Side-chain substitutions in a minibinder against a NADAR domain-containing protein

The starting design is a 77-residue minibinder that rests three helices against its target, a NADAR domain-containing protein from Gammaproteobacteria. All structures and outcomes here are computed predictions, untested by experiment.

Target sequence: MFQHDTLLEKALSFSRFDASHWLSPCVLRPFQLDGHTWPTAEHYLQANLVASAALADKIRQAASGEQAHALGSPWYRRKRKDWKNLRRVLMTRALYTQTMTHPDIKDALLETGDQHIVETSLYDHYWGIARDQRGENILGKVWMGVRDKIRADAGKTPAQSTVKEQRE

Starting binder sequence: QPLSPAERAFLEFQARMRERFEARRRRARAAGGDPAAEEELEEEEEEDEREISAFDDYMLAVAAEGGSELWDFFLYQ

This is the structural model for those sequences.
Amino acid sequence: MFQHDTLLEKALSFSRFDASHWLSPCVLRPFQLDGHTWPTAEHYLQANLVASAALADKIRQAASGEQAHALGSPWYRRKRKDWKNLRRVLMTRALYTQTMTHPDIKDALLETGDQHIVETSLYDHYWGIARDQRGENILGKVWMGVRDKIRADAGKTPAQSTVKEQRE
Amino acid sequence: QPLSPAERAFLEFQARMRERFEARRRRARAAGGDPAAEEELEEEEEEDEREISAFDDYMLAVAAEGGSELWDFFLYQ
């Protein structure tokens, strides 16, 4: 058998708003970050992009990631200063924290190996590739970055973490 | 399929806000820094913020009563 033909491998695809998919930031997998419990990564992103604390509180209490997005995303919302530079960092913090909180997500992410991850929303040129496939795929890049970070941390000495938990 | 009352209200609100924000932007350029015009524009922005907050409460109430179809509709607008 000669070398494996990697041209037959396919990208792992997901949609941002398909809450049934574990890669979606709307999946209900609660995590704690910045002093709050967040139902989804989308809640965290939207609440931290808006300028109004009152609106951020409404977003945090939304029943779903889709509702959090609908509250925070309208073009007429006043955003935090420099929000376009913050959105990637905020999504990365949320998805990393969620992944580390839920071992099934962590294991699933590591099992993807080096597979390319692509967000396929038809109209989003920032987070996904969009219909014309020219989008930046930032959400896919965030996931691949989280995967790389977790893999790098696994090369360290985890025994000290285990000893710490046994003392209680 | 015809729009629900909530879907129609949402589209109409979006269109109304778009018209107001665009008109206000044009008026601000034409005013050239006139203090009286700037004060009027700021008051209109504050009124818009109050109207937006009231519409947020409406959307949350509709969603709480099982208005999930409104959110799907909104996501693709």

On binder helix 1, Phe13, Met17, Arg18 and Phe21 gather around the target's loop residues Trp75 and Tyr76. On helix 2, Ile52 meets target Tyr76, Asp56 and Asp57 form salt bridges with target Arg77 and Lys58 respectively, and Leu60 lies against target Lys58 and Leu71. On helix 3, Trp71 covers target Gln67 and Ala70, Leu75 meets target Phe17 and His69, and the binder's own Tyr76 touches target Tyr123. Each variant is built from and compared with the incumbent, the best design so far.

1. Problem: Binder Ile52, on helix 2, rests against target Tyr76. Is the Ile52Gln variant a weaker or stronger partner for the target? Solution: Stronger, by prediction, and it becomes the incumbent. Glutamine keeps that contact and hydrogen-bonds to target Arg77, which isoleucine's side chain cannot do, probably explaining the gain. Binder Glu49 also gains a salt bridge with target Arg78, while binder Phe21 leaves target Tyr76.

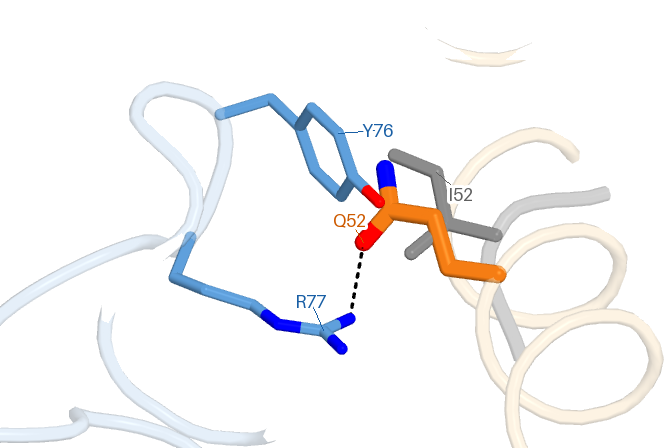
Ile52Gln is shown with the old side chain gray, the new one orange, and target Tyr76 and Arg77 blue. Only one of the repeated predictions is pictured each time, with dashes for its possible hydrogen bonds; the discussion ignores those that don't recur across predictions.

2. Problem: Binder Phe10 and Ala28, on helix 1, have no stable target contact, and binder Tyr76 now only grazes target Phe17. Do Phe10Ser, Ala28Arg and Tyr76Leu together improve binding? Solution: Yes, predicted binding goes up, and all three carry forward. None of the new residues holds a target contact, and binder Leu60 loses one with target Gln67, so the contacts leave the gain unexplained.

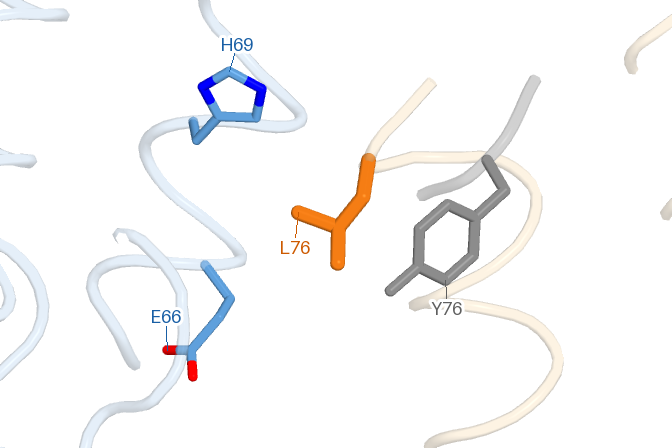
Tyr76Leu appears near target Glu66 and His69, with the old binder overlaid on the new pose.

3. Problem: Binder Phe13 touches target Tyr76, binder Met17 touches target Trp75 and Tyr76, and binder Leu76 has no regular partner. Which binds more strongly, the incumbent or a variant with Phe13Met, Met17Leu and Leu76Phe? Solution: Neither; they are predicted to be about equal, so the incumbent stays. Met13 and Leu17 meet target Tyr76, and Phe76 reaches target Tyr123. Position 17 loses target Trp75, but binder Gln14 hydrogen-bonds to it and joins binder Phe21 against target Tyr76. Gains and losses may cancel.

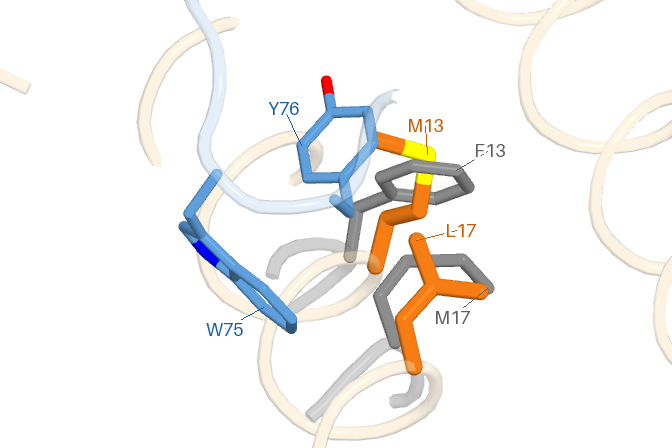
Met17Leu and Phe13Met appear beside target Trp75 and Tyr76.

4. Problem: Binder Trp71, on helix 3, covers target Gln67 and Ala70. Indicate whether Trp71Met raises, lowers or preserves binding. Solution: It raises predicted binding and is kept. Methionine lies against target Glu66, while binder Leu60 gains target Gln67 and Leu71, and binder Leu76 gains target Tyr123. A slimmer, flexible side chain may let these neighbors settle closer.

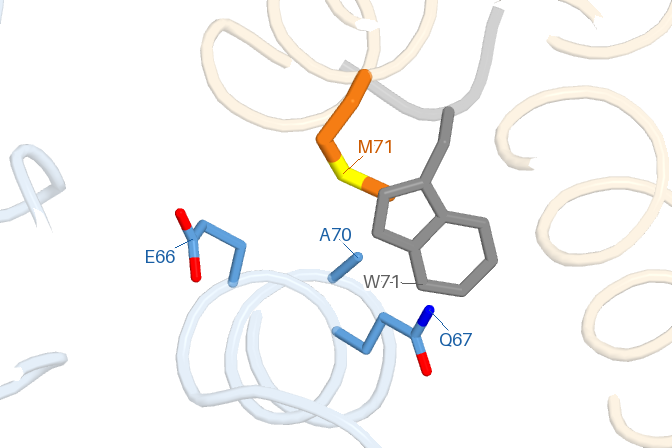
Trp71Met is drawn with target Glu66, Gln67 and Ala70.

5. Problem: Binder Gln52 engages target Tyr76 and Arg77, binder Ser53 hydrogen-bonds to target Lys58, and binder Met71 touches target Glu66. Is the variant with Gln52Tyr, Ser53Asp and Met71Tyr a stronger binder? Solution: No, it is predicted to be far weaker and cannot be placed reliably on the target. Lost hydrogen bonds or added bulk could be responsible, but no single substitution can be blamed.

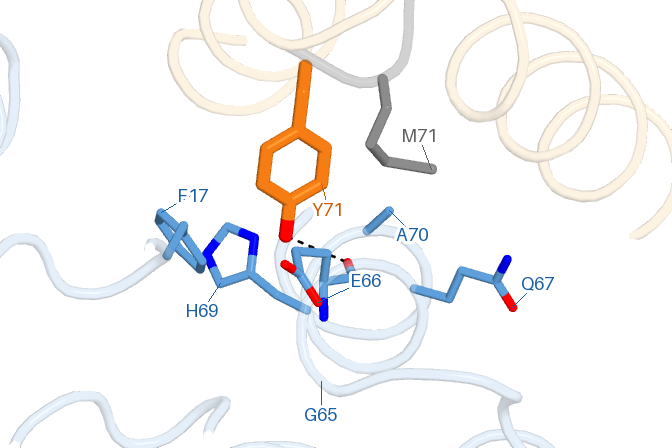
Met71Tyr appears with target residues including Glu66, Gln67 and Ala70.

6. Problem: Binder Gln52 leans on target Tyr76 and hydrogen-bonds to target Arg77. Is Gln52Thr an upgrade over the incumbent? Solution: No, it is a predicted downgrade. Threonine retains the tyrosine contact but loses the hydrogen bond. Although polar, it is probably too short to reach the arginine.

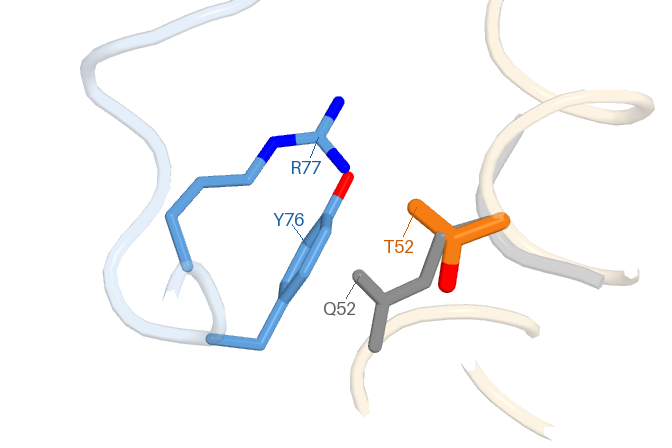
Gln52Thr is shown beside target Tyr76 and Arg77.

7. Problem: Binder Ser53 bonds to target Lys58, binder Leu75 meets target Phe17, Glu66 and His69, and binder Leu76 meets target Tyr123. Do Ser53Arg, Leu75Thr and Leu76Thr make a weaker or stronger partner? Solution: Much weaker, by prediction, with no dependable bound arrangement. Arginine may repel the lysine, and the threonines offer less nonpolar surface, though these effects cannot be separated.

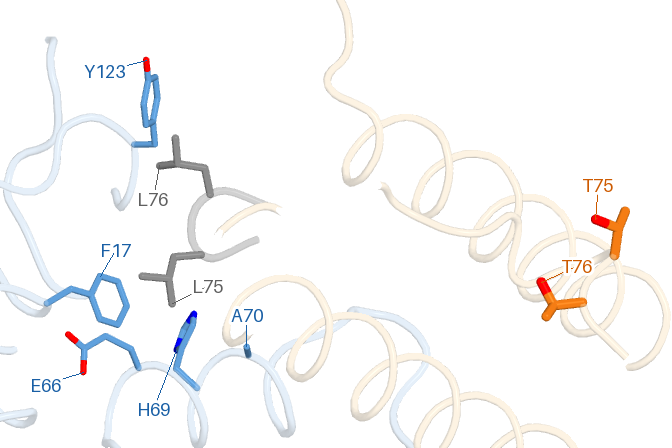
Leu75Thr and Leu76Thr are overlaid on the earlier pose near target Phe17, His69 and Tyr123.

8. Problem: Binder Leu60, on helix 2, sits against target Gln67 and Leu71. Does Leu60Asn make the design bind better? Solution: No, predicted binding is far worse, and the binder's placement becomes uncertain. A polar amide is presumably a poor replacement for leucine's hydrophobic contact with this target helix.

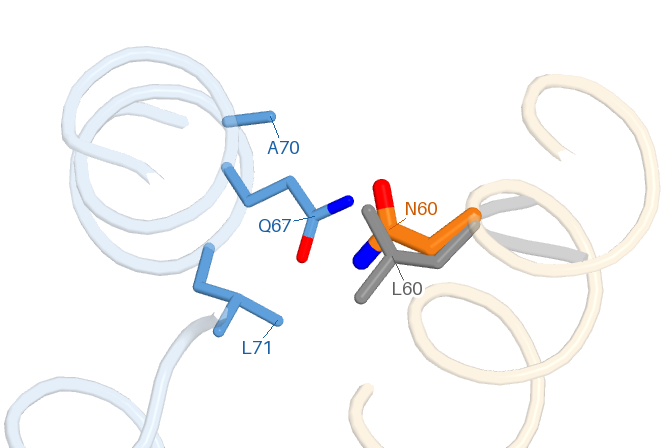
Leu60Asn is overlaid on the earlier pose near target Gln67, Ala70 and Leu71.

9. Problem: Binder Gln52 contacts target Tyr76 and Arg77. Rank Gln52Ile against the incumbent: which binds more strongly? Solution: The incumbent, by a wide predicted margin. The restored isoleucine touches target Tyr76 but makes no bond to Arg77. Binder Met17 also loses that tyrosine, and binder Ser53 loses its backbone hydrogen bond with target Lys58, suggesting that glutamine helps seat the surrounding interface.

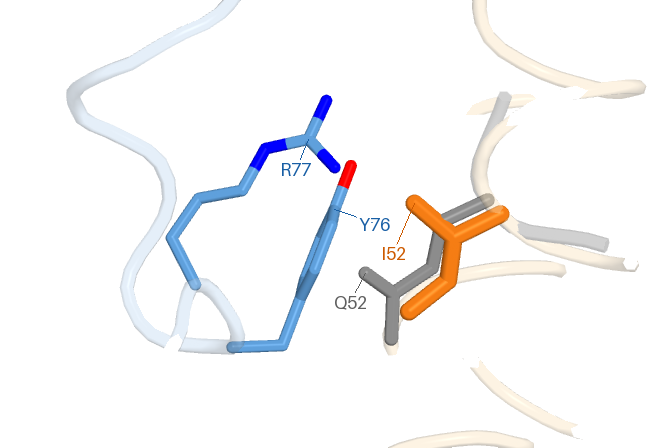
Gln52Ile is drawn with target Tyr76 and Arg77.

10. Problem: Binder Arg18 lies against target Trp75, binder Glu45 on helix 2 has no lasting target contact, and binder Asp57 pairs with target Lys58. Indicate whether combining Arg18Leu, Glu45Lys and Asp57Ser raises, lowers or preserves binding. Solution: It sharply lowers predicted binding, leaving no trustworthy pose. Removing acidic groups from the helix facing the target's basic residues may contribute, as may changing the tryptophan's partner.

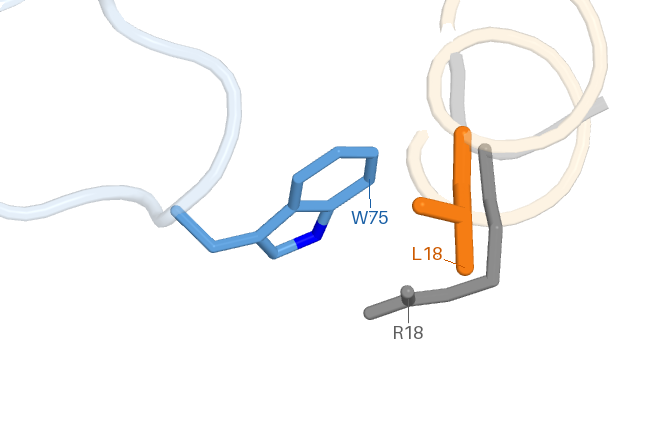
Arg18Leu is overlaid on the earlier pose beside target Trp75.

11. Problem: Binder Phe21 touches target Trp75, binder Gln52 engages target Tyr76 and Arg77, and binder Met71 touches target Glu66. Is the variant with Phe21Met, Gln52Ile and Met71Trp a stronger binder? Solution: No, it is modelled as far weaker. Met21 reaches target Trp75 and Tyr76, Ile52 keeps only target Tyr76, and Trp71 meets target Glu66 and Gln67. The salt bridge to target Arg78 and backbone bond with target Lys58 vanish. Since Gln52Ile alone is very costly, it could account for the drop.

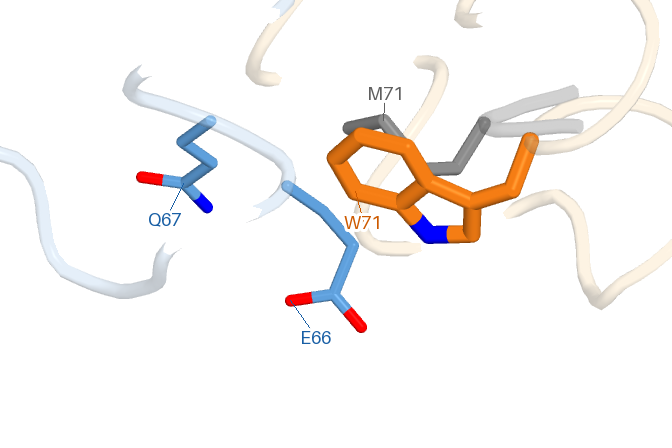
Met71Trp appears beside target Glu66 and Gln67.

12. Problem: Binder Ser53, on helix 2, makes hydrogen bonds with target Lys58. Is Ser53Trp an upgrade for binding? Solution: No, it is a large predicted downgrade. Tryptophan presses against target Lys58 and Leu71 without those bonds, and the binder sits differently. The ring probably cannot fit the space serine occupies.

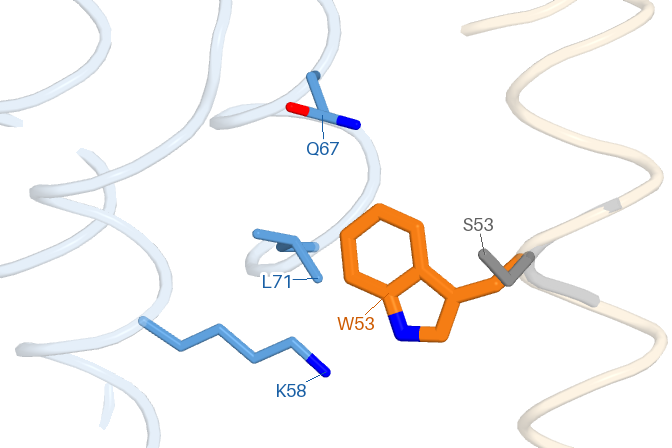
Ser53Trp appears near target Lys58, Gln67 and Leu71, with the old binder overlaid on the new pose.

13. Problem: Binder Gln14, on helix 1, only brushes target Trp75 and Tyr76. Is the Gln14Phe variant a weaker or stronger partner? Solution: Weaker, the prediction suggests. Phenylalanine settles on target Tyr76, while distant binder Leu75 trades target Phe17 for Ala70. The added ring may nudge the binder at the expense of helix 3.

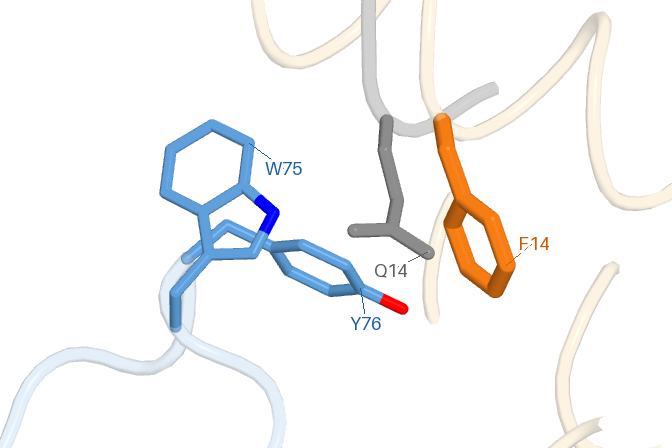
Gln14Phe is shown with target Trp75 and Tyr76.

14. Problem: Binder Ser53 is hydrogen-bonded to target Lys58. Does Ser53Tyr make the design bind better? Solution: No, computed binding is much worse. Tyrosine lies on target Lys58 and Leu71 in an altered pose, and the hydrogen bonds disappear despite its hydroxyl. As with tryptophan, size is the likely obstacle.

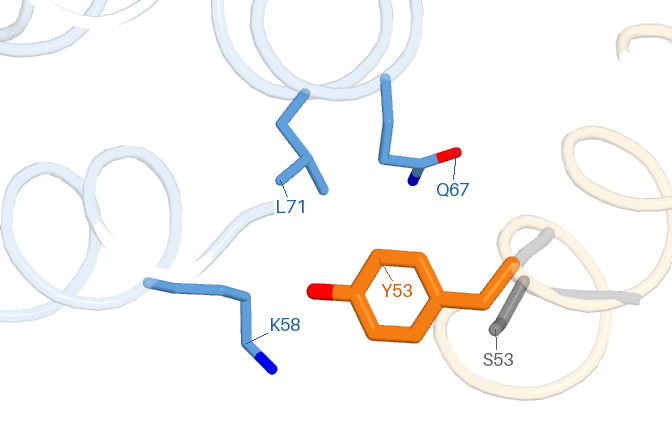
Ser53Tyr appears near target Lys58, Gln67 and Leu71, with the old binder overlaid on the new pose.

15. Problem: Binder Asp57, on helix 2, forms a salt bridge with target Lys58. Rank Asp57Lys against the incumbent. Solution: The incumbent is predicted to bind more strongly. The new lysine finds no consistent partner, and the binder shifts. Reversing the charge likely turns attraction into repulsion.

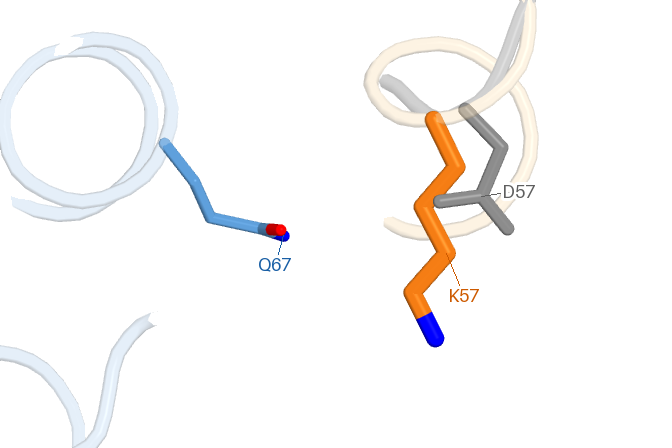
Asp57Lys appears near target Gln67, with the old binder overlaid on the new pose.

16. Problem: Binder Glu49, on helix 2, forms a salt bridge with target Arg78. Indicate whether Glu49Trp raises, lowers or preserves binding. Solution: It greatly lowers predicted binding, and no convincing complex emerges. Tryptophan cannot supply the negative charge, and its bulk may add to the cost.

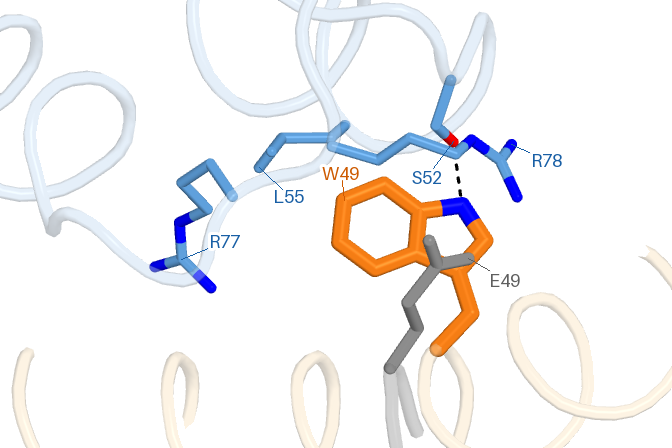
Glu49Trp is drawn with target Ser52, Leu55, Arg77 and Arg78.

17. Problem: Binder Met17, on helix 1, rests on target Trp75 and Tyr76. Is the Met17Glu variant a stronger binder? Solution: No, it is expected to bind about as well, and the incumbent stays. Glutamate touches both residues, perhaps using its methylene groups while its charge remains exposed to water.

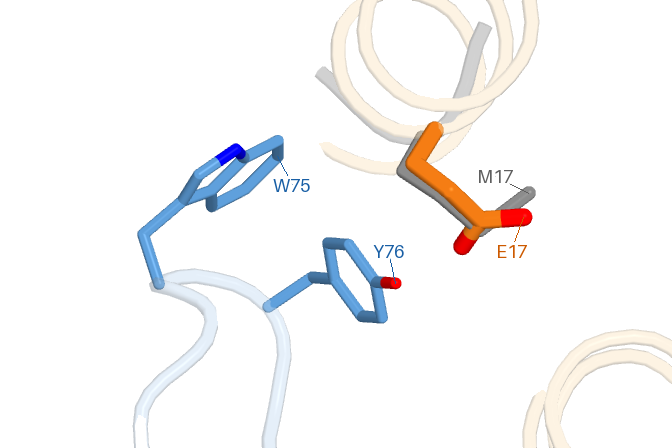
Met17Glu appears beside target Trp75 and Tyr76.

18. Problem: Binder Phe21 touches target Trp75, binder Leu75 meets target Phe17, Glu66 and His69, and binder Leu76 meets target Tyr123. Is the combination of Phe21Met, Leu75Ile and Leu76Tyr an upgrade? Solution: Yes, it is a predicted upgrade and becomes the incumbent. Met21 spans target Trp75 and Tyr76, Ile75 keeps leucine's partners, and binder Tyr76 meets both target Phe17 and Tyr123. Fuller packing on these aromatic patches may explain the gain, though no substitution earns the credit alone.

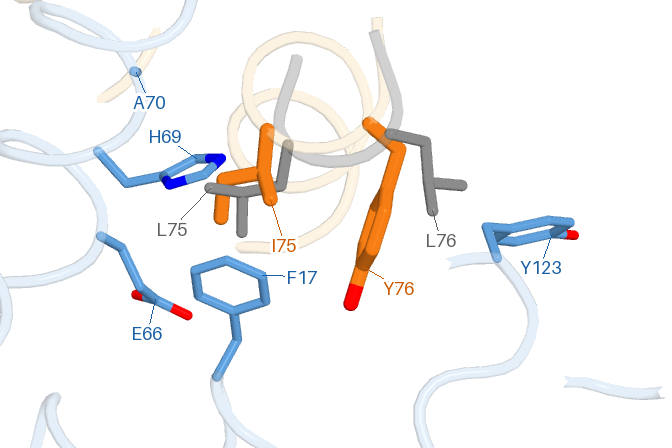
Leu75Ile and Leu76Tyr are shown with target Phe17, Glu66, His69, Ala70 and Tyr123.

Variant 18 is the best design overall, with a confidently modelled interface and far better predicted binding than the start. It carries Phe10Ser, Phe21Met, Ala28Arg, Ile52Gln, Trp71Met and Leu75Ile, with binder position 76 back to tyrosine.

Final binder sequence: QPLSPAERASLEFQARMRERMEARRRRRRAAGGDPAAEEELEEEEEEDEREQSAFDDYMLAVAAEGGSELMDFFIYQ

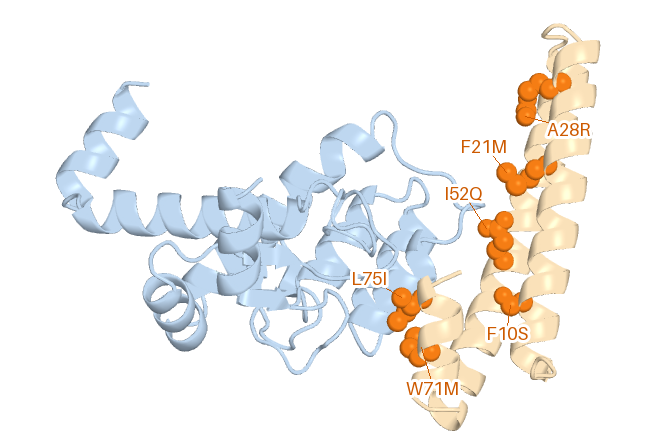
The final complex shows the target in pale blue, the binder in pale orange, and side chains that differ from the start as orange spheres.

The predictions favor a binder whose helix 2 complements the target's positive charges: Glu49 for target Arg78, Asp56 for target Arg77 and Asp57 for target Lys58, although the case for Asp56 rests on contacts alone. On that helix they also favor glutamine at 52, long enough to hydrogen-bond to target Arg77, a small serine at 53, and hydrophobic leucine at 60.

On either side, the predictions favor packing. Binder Phe13, Gln14, Met17, Arg18 and Met21 surround target Trp75 and Tyr76, with position 17 tolerating even glutamate. On helix 3, methionine is preferred to tryptophan at 71, while binder Ile75 and Tyr76 supply nonpolar and aromatic surface for target Phe17, His69 and Tyr123. The binder changes to avoid, by these predictions, are bulky rings at 49 or 53, phenylalanine at 14, isoleucine or threonine at 52, a positive charge at 57 and a polar amide at 60.